Designing a minibinder against a universal stress protein

An exposed strand edge poses a double chemical problem: its backbone groups need well-aligned hydrogen-bond partners, while the side chains around it need a match in shape and charge. On this target, a universal stress protein from Actinomycetota, such a strand lay between helices bearing both greasy and charged residues. All structures and binding outcomes here were computed, and none was measured.

Target sequence: MPFERILVAVDGSESSNRALAKALELASLTGAELHALAVEGPLPAYAATVGEVDEVKREKDAFFRRLASGVRARADAAGVPIAVDIRPGHAAELIVRVAAERGADLIVLGRRGHFLRDHLLGSTADRVTESADCPVMIVK

Starting binder sequence: DKIEEFIAALKSLDVEVAEPVKTDDGDIVRFFIQVSDDVLIRLPVDEDGTEEGLEEQKEIIKKLKRVFKKNDDKKKQ

The two are predicted to dock like this:
């Protein structure tokens, strides 16, 4: 199996949870190294005060810590070692950059929405499949 | 053309192949393979189109289809 380093993007949505499950299954069967990336999106619009910005940052930090803990728990239950990385940035650009940095040979993403029109993707998945130099797996 | 031969080879593996996404110049930038009911994959297009490169990608798809084929009981539509 050519996959040795798998990067899976997670955001806590149901679709990213299904993507994580498939990545864990594949890593378990192949022995591939599995890394999870959680992307911390930008803060809300500039209408917020400095105090509200700090509160929003604390809430986002807590959310992503819980997300990372959940990912580690699922990997532990599956018997799969996993590294979890939380990084601020724009999702598609960061996913492609981190994949290159870590030498990932497969990116795993959840699809947002349905296959209502064949191969219609959410904006993050669309941009990642446009830019990545390695195979990209999209899980419904 | 080599891309069309590759698509035909994928269809012989019982793999659904979506219509490719193309540039204004007609260059293929993305195309997708349905590996199972719930898994799509995008492979990089081999610009050189070597026979070895296309065969390697075909073997990757065979292995992924085999990995996820045991989930055929997931056909819930």
């Amino acid at each position: 199996m050519p996959f040795e380093r798998i990067l899976v993007a997670v955001d806590g949505s149901e679709s990213s949870n299904r993507a994580l499950a498939k990545a864990l299954e594949l890593a378990s069967l192949t022995g591939a190294e599995l890394h999870a990336l959680a992307v911390e999106g930008p803060l809300p619009a500039y209408a917020a005060t400095v105090g509200e910005v700090d509160e929003v940052k604390r809430e986002k930090d807590a959310f992503f810590r819980r997300l990372a803990s959940g990912v580690r728990a699922r990997a532990d239950a599956a018997g799969v070692p996993i590294a979890v990385d939380i990084r601020p940035g724009h999702a598609a650009e960061l996913i492609v950059r981190v994949a290159a940095e870590r030498g990932a040979d497969l990116i795993v993403l959840g699809r947002r929405g349905h296959f209502l029109r064949d191969h219609l993707l959410g904006s993050t998945a669309d941009r990642v499949t446009e830019s990545a130099d390695c195979p990209v797996m999209i899980v419904k | 053309d080599k891309i069309e031969e590759f698509i035909a080879a994928l269809k012989s593996l019982d793999v659904e192949v979506a219509e490719p996404v193309k540039t204004d110049d007609g260059d293929i930038v993305r195309f997708f393979i349905q590996v199972s009911d719930d898994v799509l994959i995008r492979l990089p297009v081999d610009e050189d189109g070597t026979e070895e490169g296309l065969e390697e990608q075909k073997e990757i798809i065979k292995k992924l289809k085999r990995v996820f084929k045991k989930n055929d009981d997931k056909k819930k539509q």

The 77-residue binder laid its second strand along target residues V136 to K140 and rested its second helix against target F3 and the helix bearing K22, E25 and L26.

The first variant combined F32->Y, D37->E and L43->Y. Binder F32 had touched target L121, T129 and I138, D37 had hydrogen-bonded to the backbone of target K140, and L43 had met target P135. Predicted binding moved downward from the starting design. No reliable pose emerged, leaving the cause unclear.

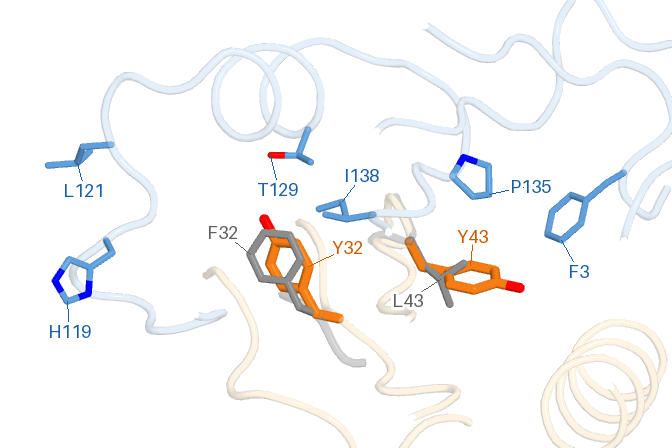
F32->Y and L43->Y near target L121, T129, P135 and I138, with old side chains gray, new ones orange and target residues blue. In every panel, a dashed line is a polar contact in that particular model; the text counts only contacts that most of the models share.

Next came L40->M, F68->W and N71->Y. Binder L40 had paired its backbone with target I138, while on the helix F68 had touched target K22, E25 and M137 and N71 had hydrogen-bonded to E25. The computed result was a loss, with no dependable pose. Two enlarged side chains may have crowded the helix contact.

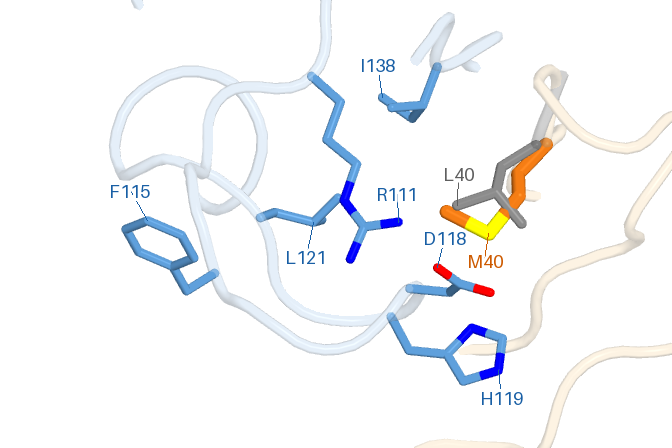
L40->M near target F115, L121 and I138.

L40->I and F68->L revisited two of those sites, joined by K70->R, where lysine had no steady contact. This variant was predicted to bind less tightly than the start. Its placement was uncertain, so no single mutation could be blamed.

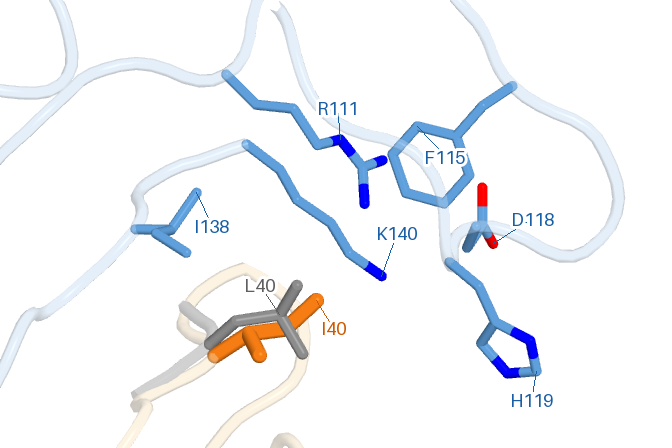
L40->I near target F115, I138 and K140.

Another variant joined L40->Y and F68->V with Q34->V, on the first strand, where glutamine had only grazed target K140. Modelled binding fell steeply, and no trustworthy pose remained. Valine may have been too short to replace the ring at 68.

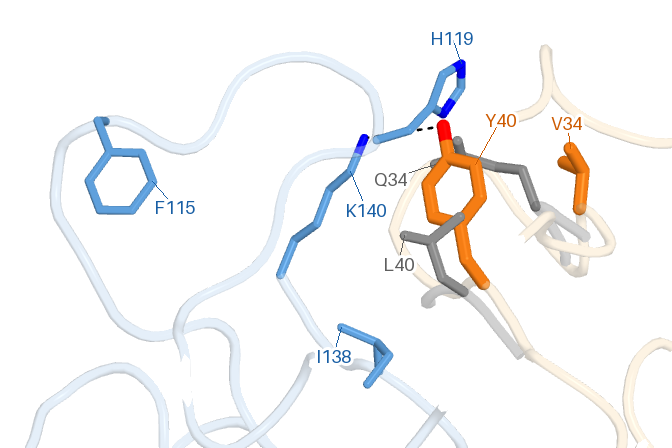
L40->Y and Q34->V near target F115, I138 and K140.

I41->Y, L64->V and K70->P followed. Binder I41 had rested against target P135 and M137, and L64 against target F3, L26 and M137. The prediction was a large loss, without a clear pose. Proline disrupts helices, though either altered nonpolar contact could also have been responsible.

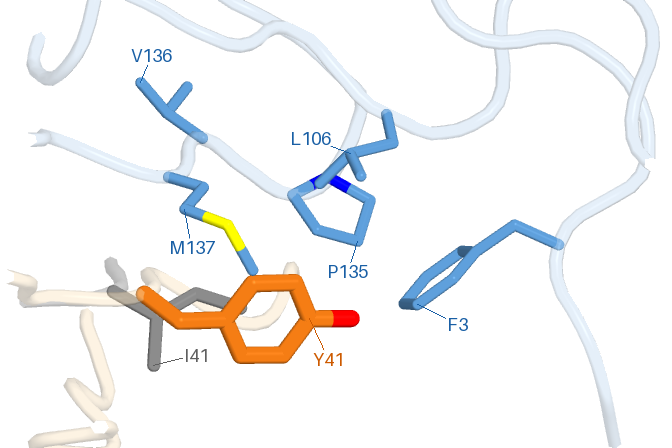
I41->Y near target F3, P135 and M137.

V39->I and I41->F enlarged two strand residues that shared target M137, with V39 also touching target K22. This variant was expected to bind far less tightly and could not be placed reliably. A ring at 41 may have been too bulky.

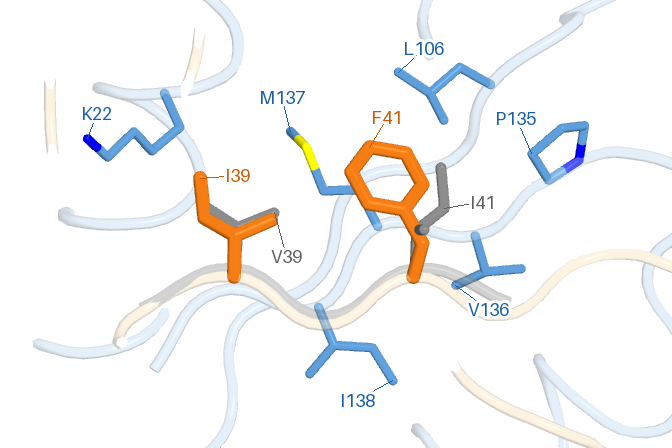
I41->F and V39->I near target K22, P135 and M137.

L40->F and L64->Q were then combined with R42->L. Binder R42 had paired its backbone with target V136, touched V136 and T129, and hydrogen-bonded to the backbones of target T129 and A132. Computed binding dropped sharply, leaving no credible pose. A polar glutamine facing nonpolar residues was one possible cause.

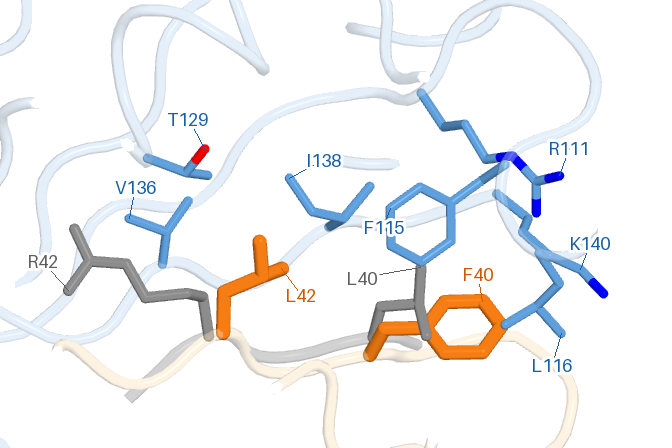
R42->L and L40->F near target F115, T129, V136 and I138.

F68->L was tried alone, removing the ring beside target K22, E25 and M137. The predicted result was parity with the start, which remained the best design so far. Leucine only brushed target L26, and binder L64 lost its contact with that residue. The ring thus seemed dispensable, suggesting that the earlier loss involving F68->L depended on its companion mutations.

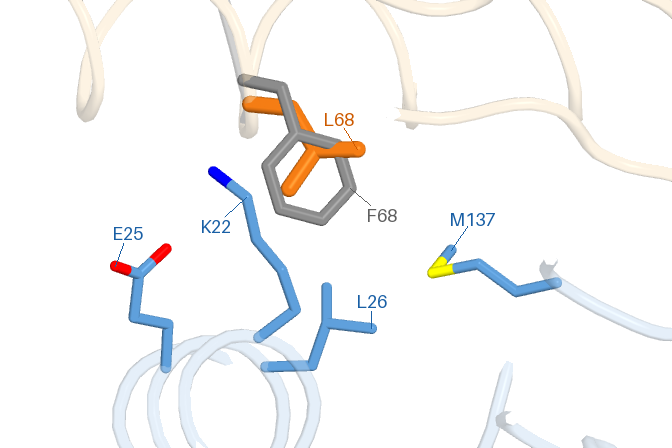
F68->L near target K22, E25, L26 and M137.

L43->E put a charge where leucine had met target P135, alongside K70->E and K74->P at helix positions without steady contacts. The variant was predicted to bind less tightly, and its pose was unresolved. Glutamate is a poor partner for a proline ring, but its effect was not isolated.

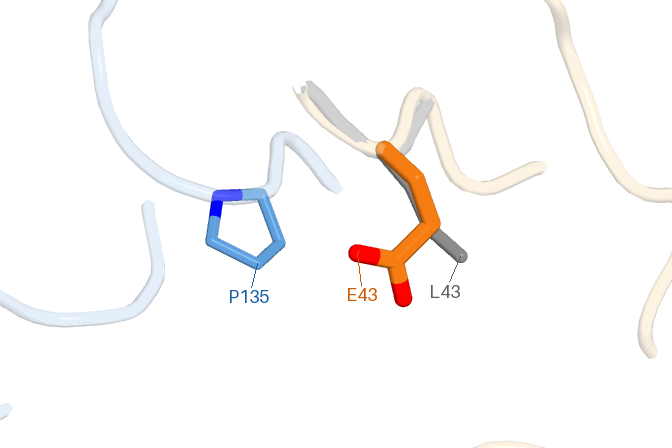
L43->E beside target P135.

D38->P changed the loop before the second strand, where aspartate had formed a salt bridge with target K22 and a backbone hydrogen bond with target K140. Modelled binding declined, with no convincing pose. Proline has neither a charge nor a backbone NH, so it probably could not maintain these links.

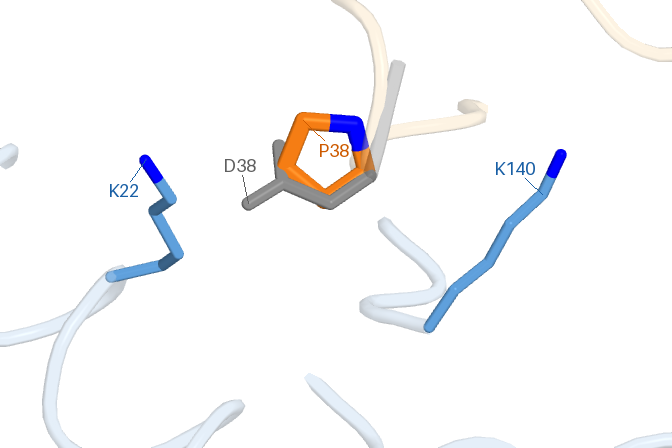
D38->P near target K22 and K140.

N71->M replaced the helix asparagine that had hydrogen-bonded to target E25. The computed result was a gain, making this the best design so far. Methionine lay against target K22, E25, L26 and L29, its longer, flexible chain apparently covering enough surface to outweigh the lost hydrogen bond. Binder K63 and V67 gained contact with target F3, and V67 with target T30, while binder I60 left F3 and L64 left L26.

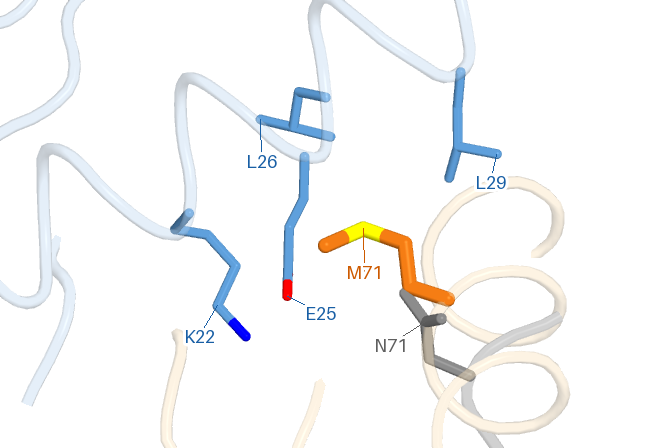
N71->M near target K22, E25, L26 and L29, with the old binder overlaid on the new pose.

Onto that design went D38->E, V39->I and G49->I. Binder D38 had linked to target K22 and K140, V39 had touched target K22 and M137, and the loop glycine had no steady partner. This variant was predicted to bind more tightly, and all three mutations were kept. Each position behaved as before and a few contacts elsewhere disappeared, so the contacts did not explain the gain. Tolerance of I39 did cast suspicion on F41 in their earlier pairing.

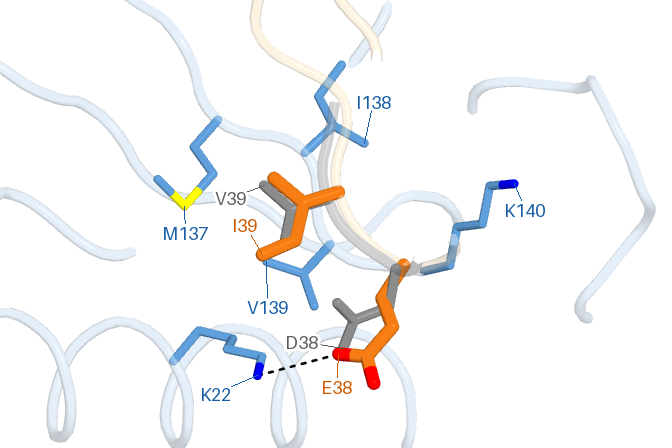
D38->E and V39->I near target K22, M137, V139 and K140.

S36->A, R42->V and M71->R came next. Binder S36 had no steady contact, R42 still reached target T129, A132 and V136, and M71 lay against target E25, L26 and L29. Modelled binding rose, and this became the best design so far. Valine gave up arginine's hydrogen bonds to T129 and A132 but kept the T129 contact and V136 pairing, while R71 formed a salt bridge with E25 despite the like charge of target K22 nearby. Binder I39 also reached target V139, and binder R30 lost its bridge to target D126. The new salt bridge and valine's preference for strands may both have helped.

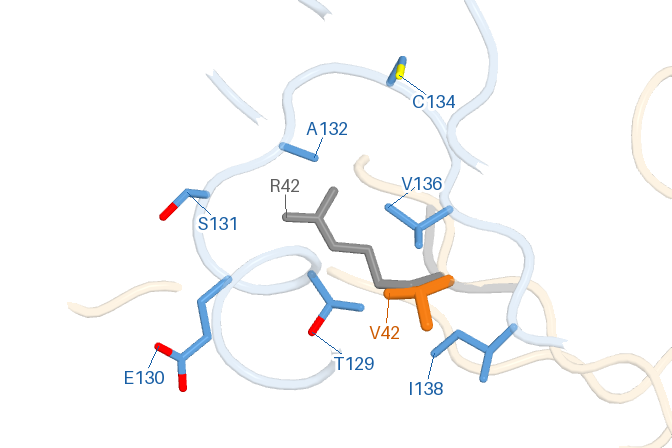
R42->V near target T129, A132 and V136.

L40->M returned with V67->W and F68->Y. By then binder L40 touched target F115, L120 and I138, V67 touched L26 and L29, and F68 touched K22, E25 and M137. The prediction was a loss relative to the best design so far. Backbone pairing survived, but M40 retained only F115, W67 only L29 and Y68 only K22, suggesting a poorer fit despite the larger helix residues.

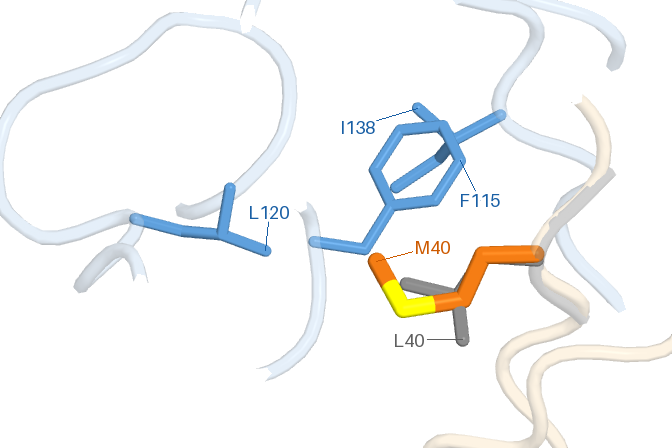
L40->M near target F115, L120 and I138.

L40->F altered the same leucine, together with I41->T, where isoleucine had covered target M137. This variant was expected to bind far less tightly, and no reliable pose was found. Threonine may have offered too little nonpolar surface, or the ring at 40 may have fitted badly.

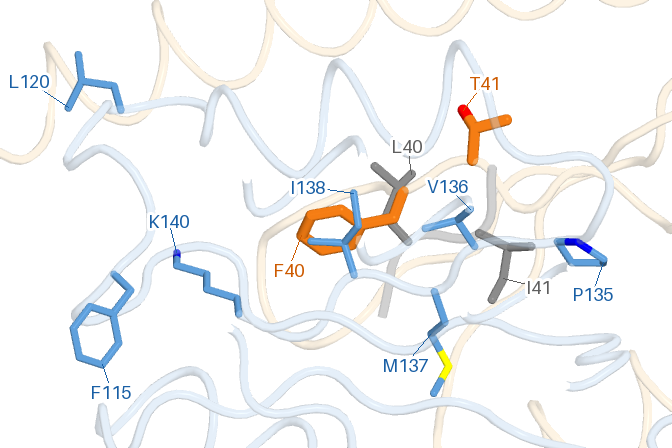
L40->F and I41->T near target F115, L120, M137 and I138.

V42->K, V67->I and R71->E changed residues that had met target T129 and V136, target L26 and L29, and target E25, respectively. Computed binding moved downward. K42 kept valine's contacts, I67 lost L26, and E71 placed a negative charge beside E25. Trading attraction for repulsion was a likely contributor, even though binder R30 regained its bridge to target D126.

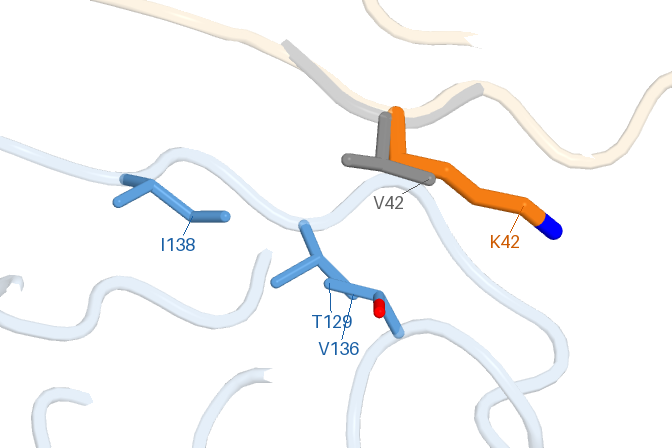
V42->K near target T129, V136 and I138.

Q57->Y and K63->F introduced rings on the helix, where glutamine had no steady contact and lysine had touched target P2. The predicted result was a gain, and both mutations were carried forward. Y57 reached target P135, while F63 spread across target M1, P2, F3 and T30. Burying more nonpolar surface probably helped, though the two effects were not separated.

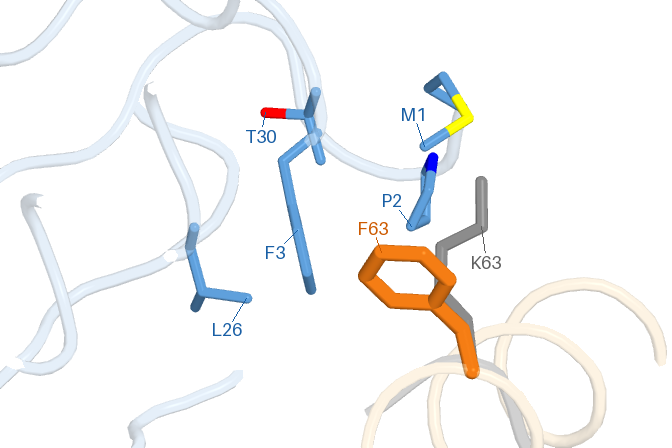
K63->F near target M1, P2, F3 and T30.

E38->K, L64->K and F68->H were tried on that design. Binder E38 had bridged to target K22 and paired with K140, L64 had touched target F3 and L26, and F68 had touched K22, L26 and M137. The variant was predicted to bind far less tightly and had no dependable pose. Lysine at 38 would repel K22, and the other mutations put polar groups against greasy surface, so all three were plausible causes.

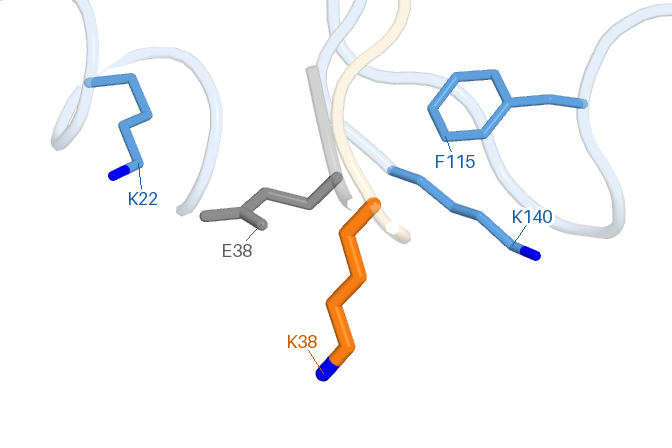
E38->K near target K22 and K140.

The best design overall carried S36->A, D38->E, V39->I, R42->V, G49->I, Q57->Y, K63->F and N71->R. It was predicted to bind far better than the start, with a confidently modelled interface.

Final binder sequence: DKIEEFIAALKSLDVEVAEPVKTDDGDIVRFFIQVADEILIVLPVDEDITEEGLEEYKEIIKFLKRVFKKRDDKKKQ

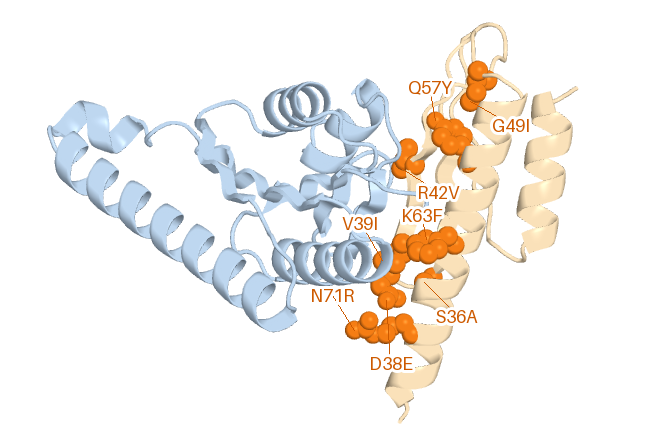
The whole final complex, with the target pale blue, the binder pale orange and side chains that differ from the start as orange spheres.

For this target, the predictions favored backbone pairing of binder positions 38, 40 and 42 with target K140, I138 and V136. Along that strand they favored aliphatic side chains: isoleucine at 39 and 41 over target M137, leucine at 40 by I138, valine at 42 by T129 and leucine at 43 by P135. On the binder's helix they favored rings at 57 and 63, facing target P135 and the N-terminus, with nonpolar residues at 60, 64, 67 and 68 covering target F3, L26, L29 and M137. The preferred charges were an acid at 38 for target K22 and arginine at 71 for target E25, where methionine also served.

The predictions argued against proline at 38. More tentatively, because these mutations came in groups, they also disfavored like charges facing target K22 or E25, replacing binder L40 or I41, polar residues at 43 or 64, and proline in the binder's helix.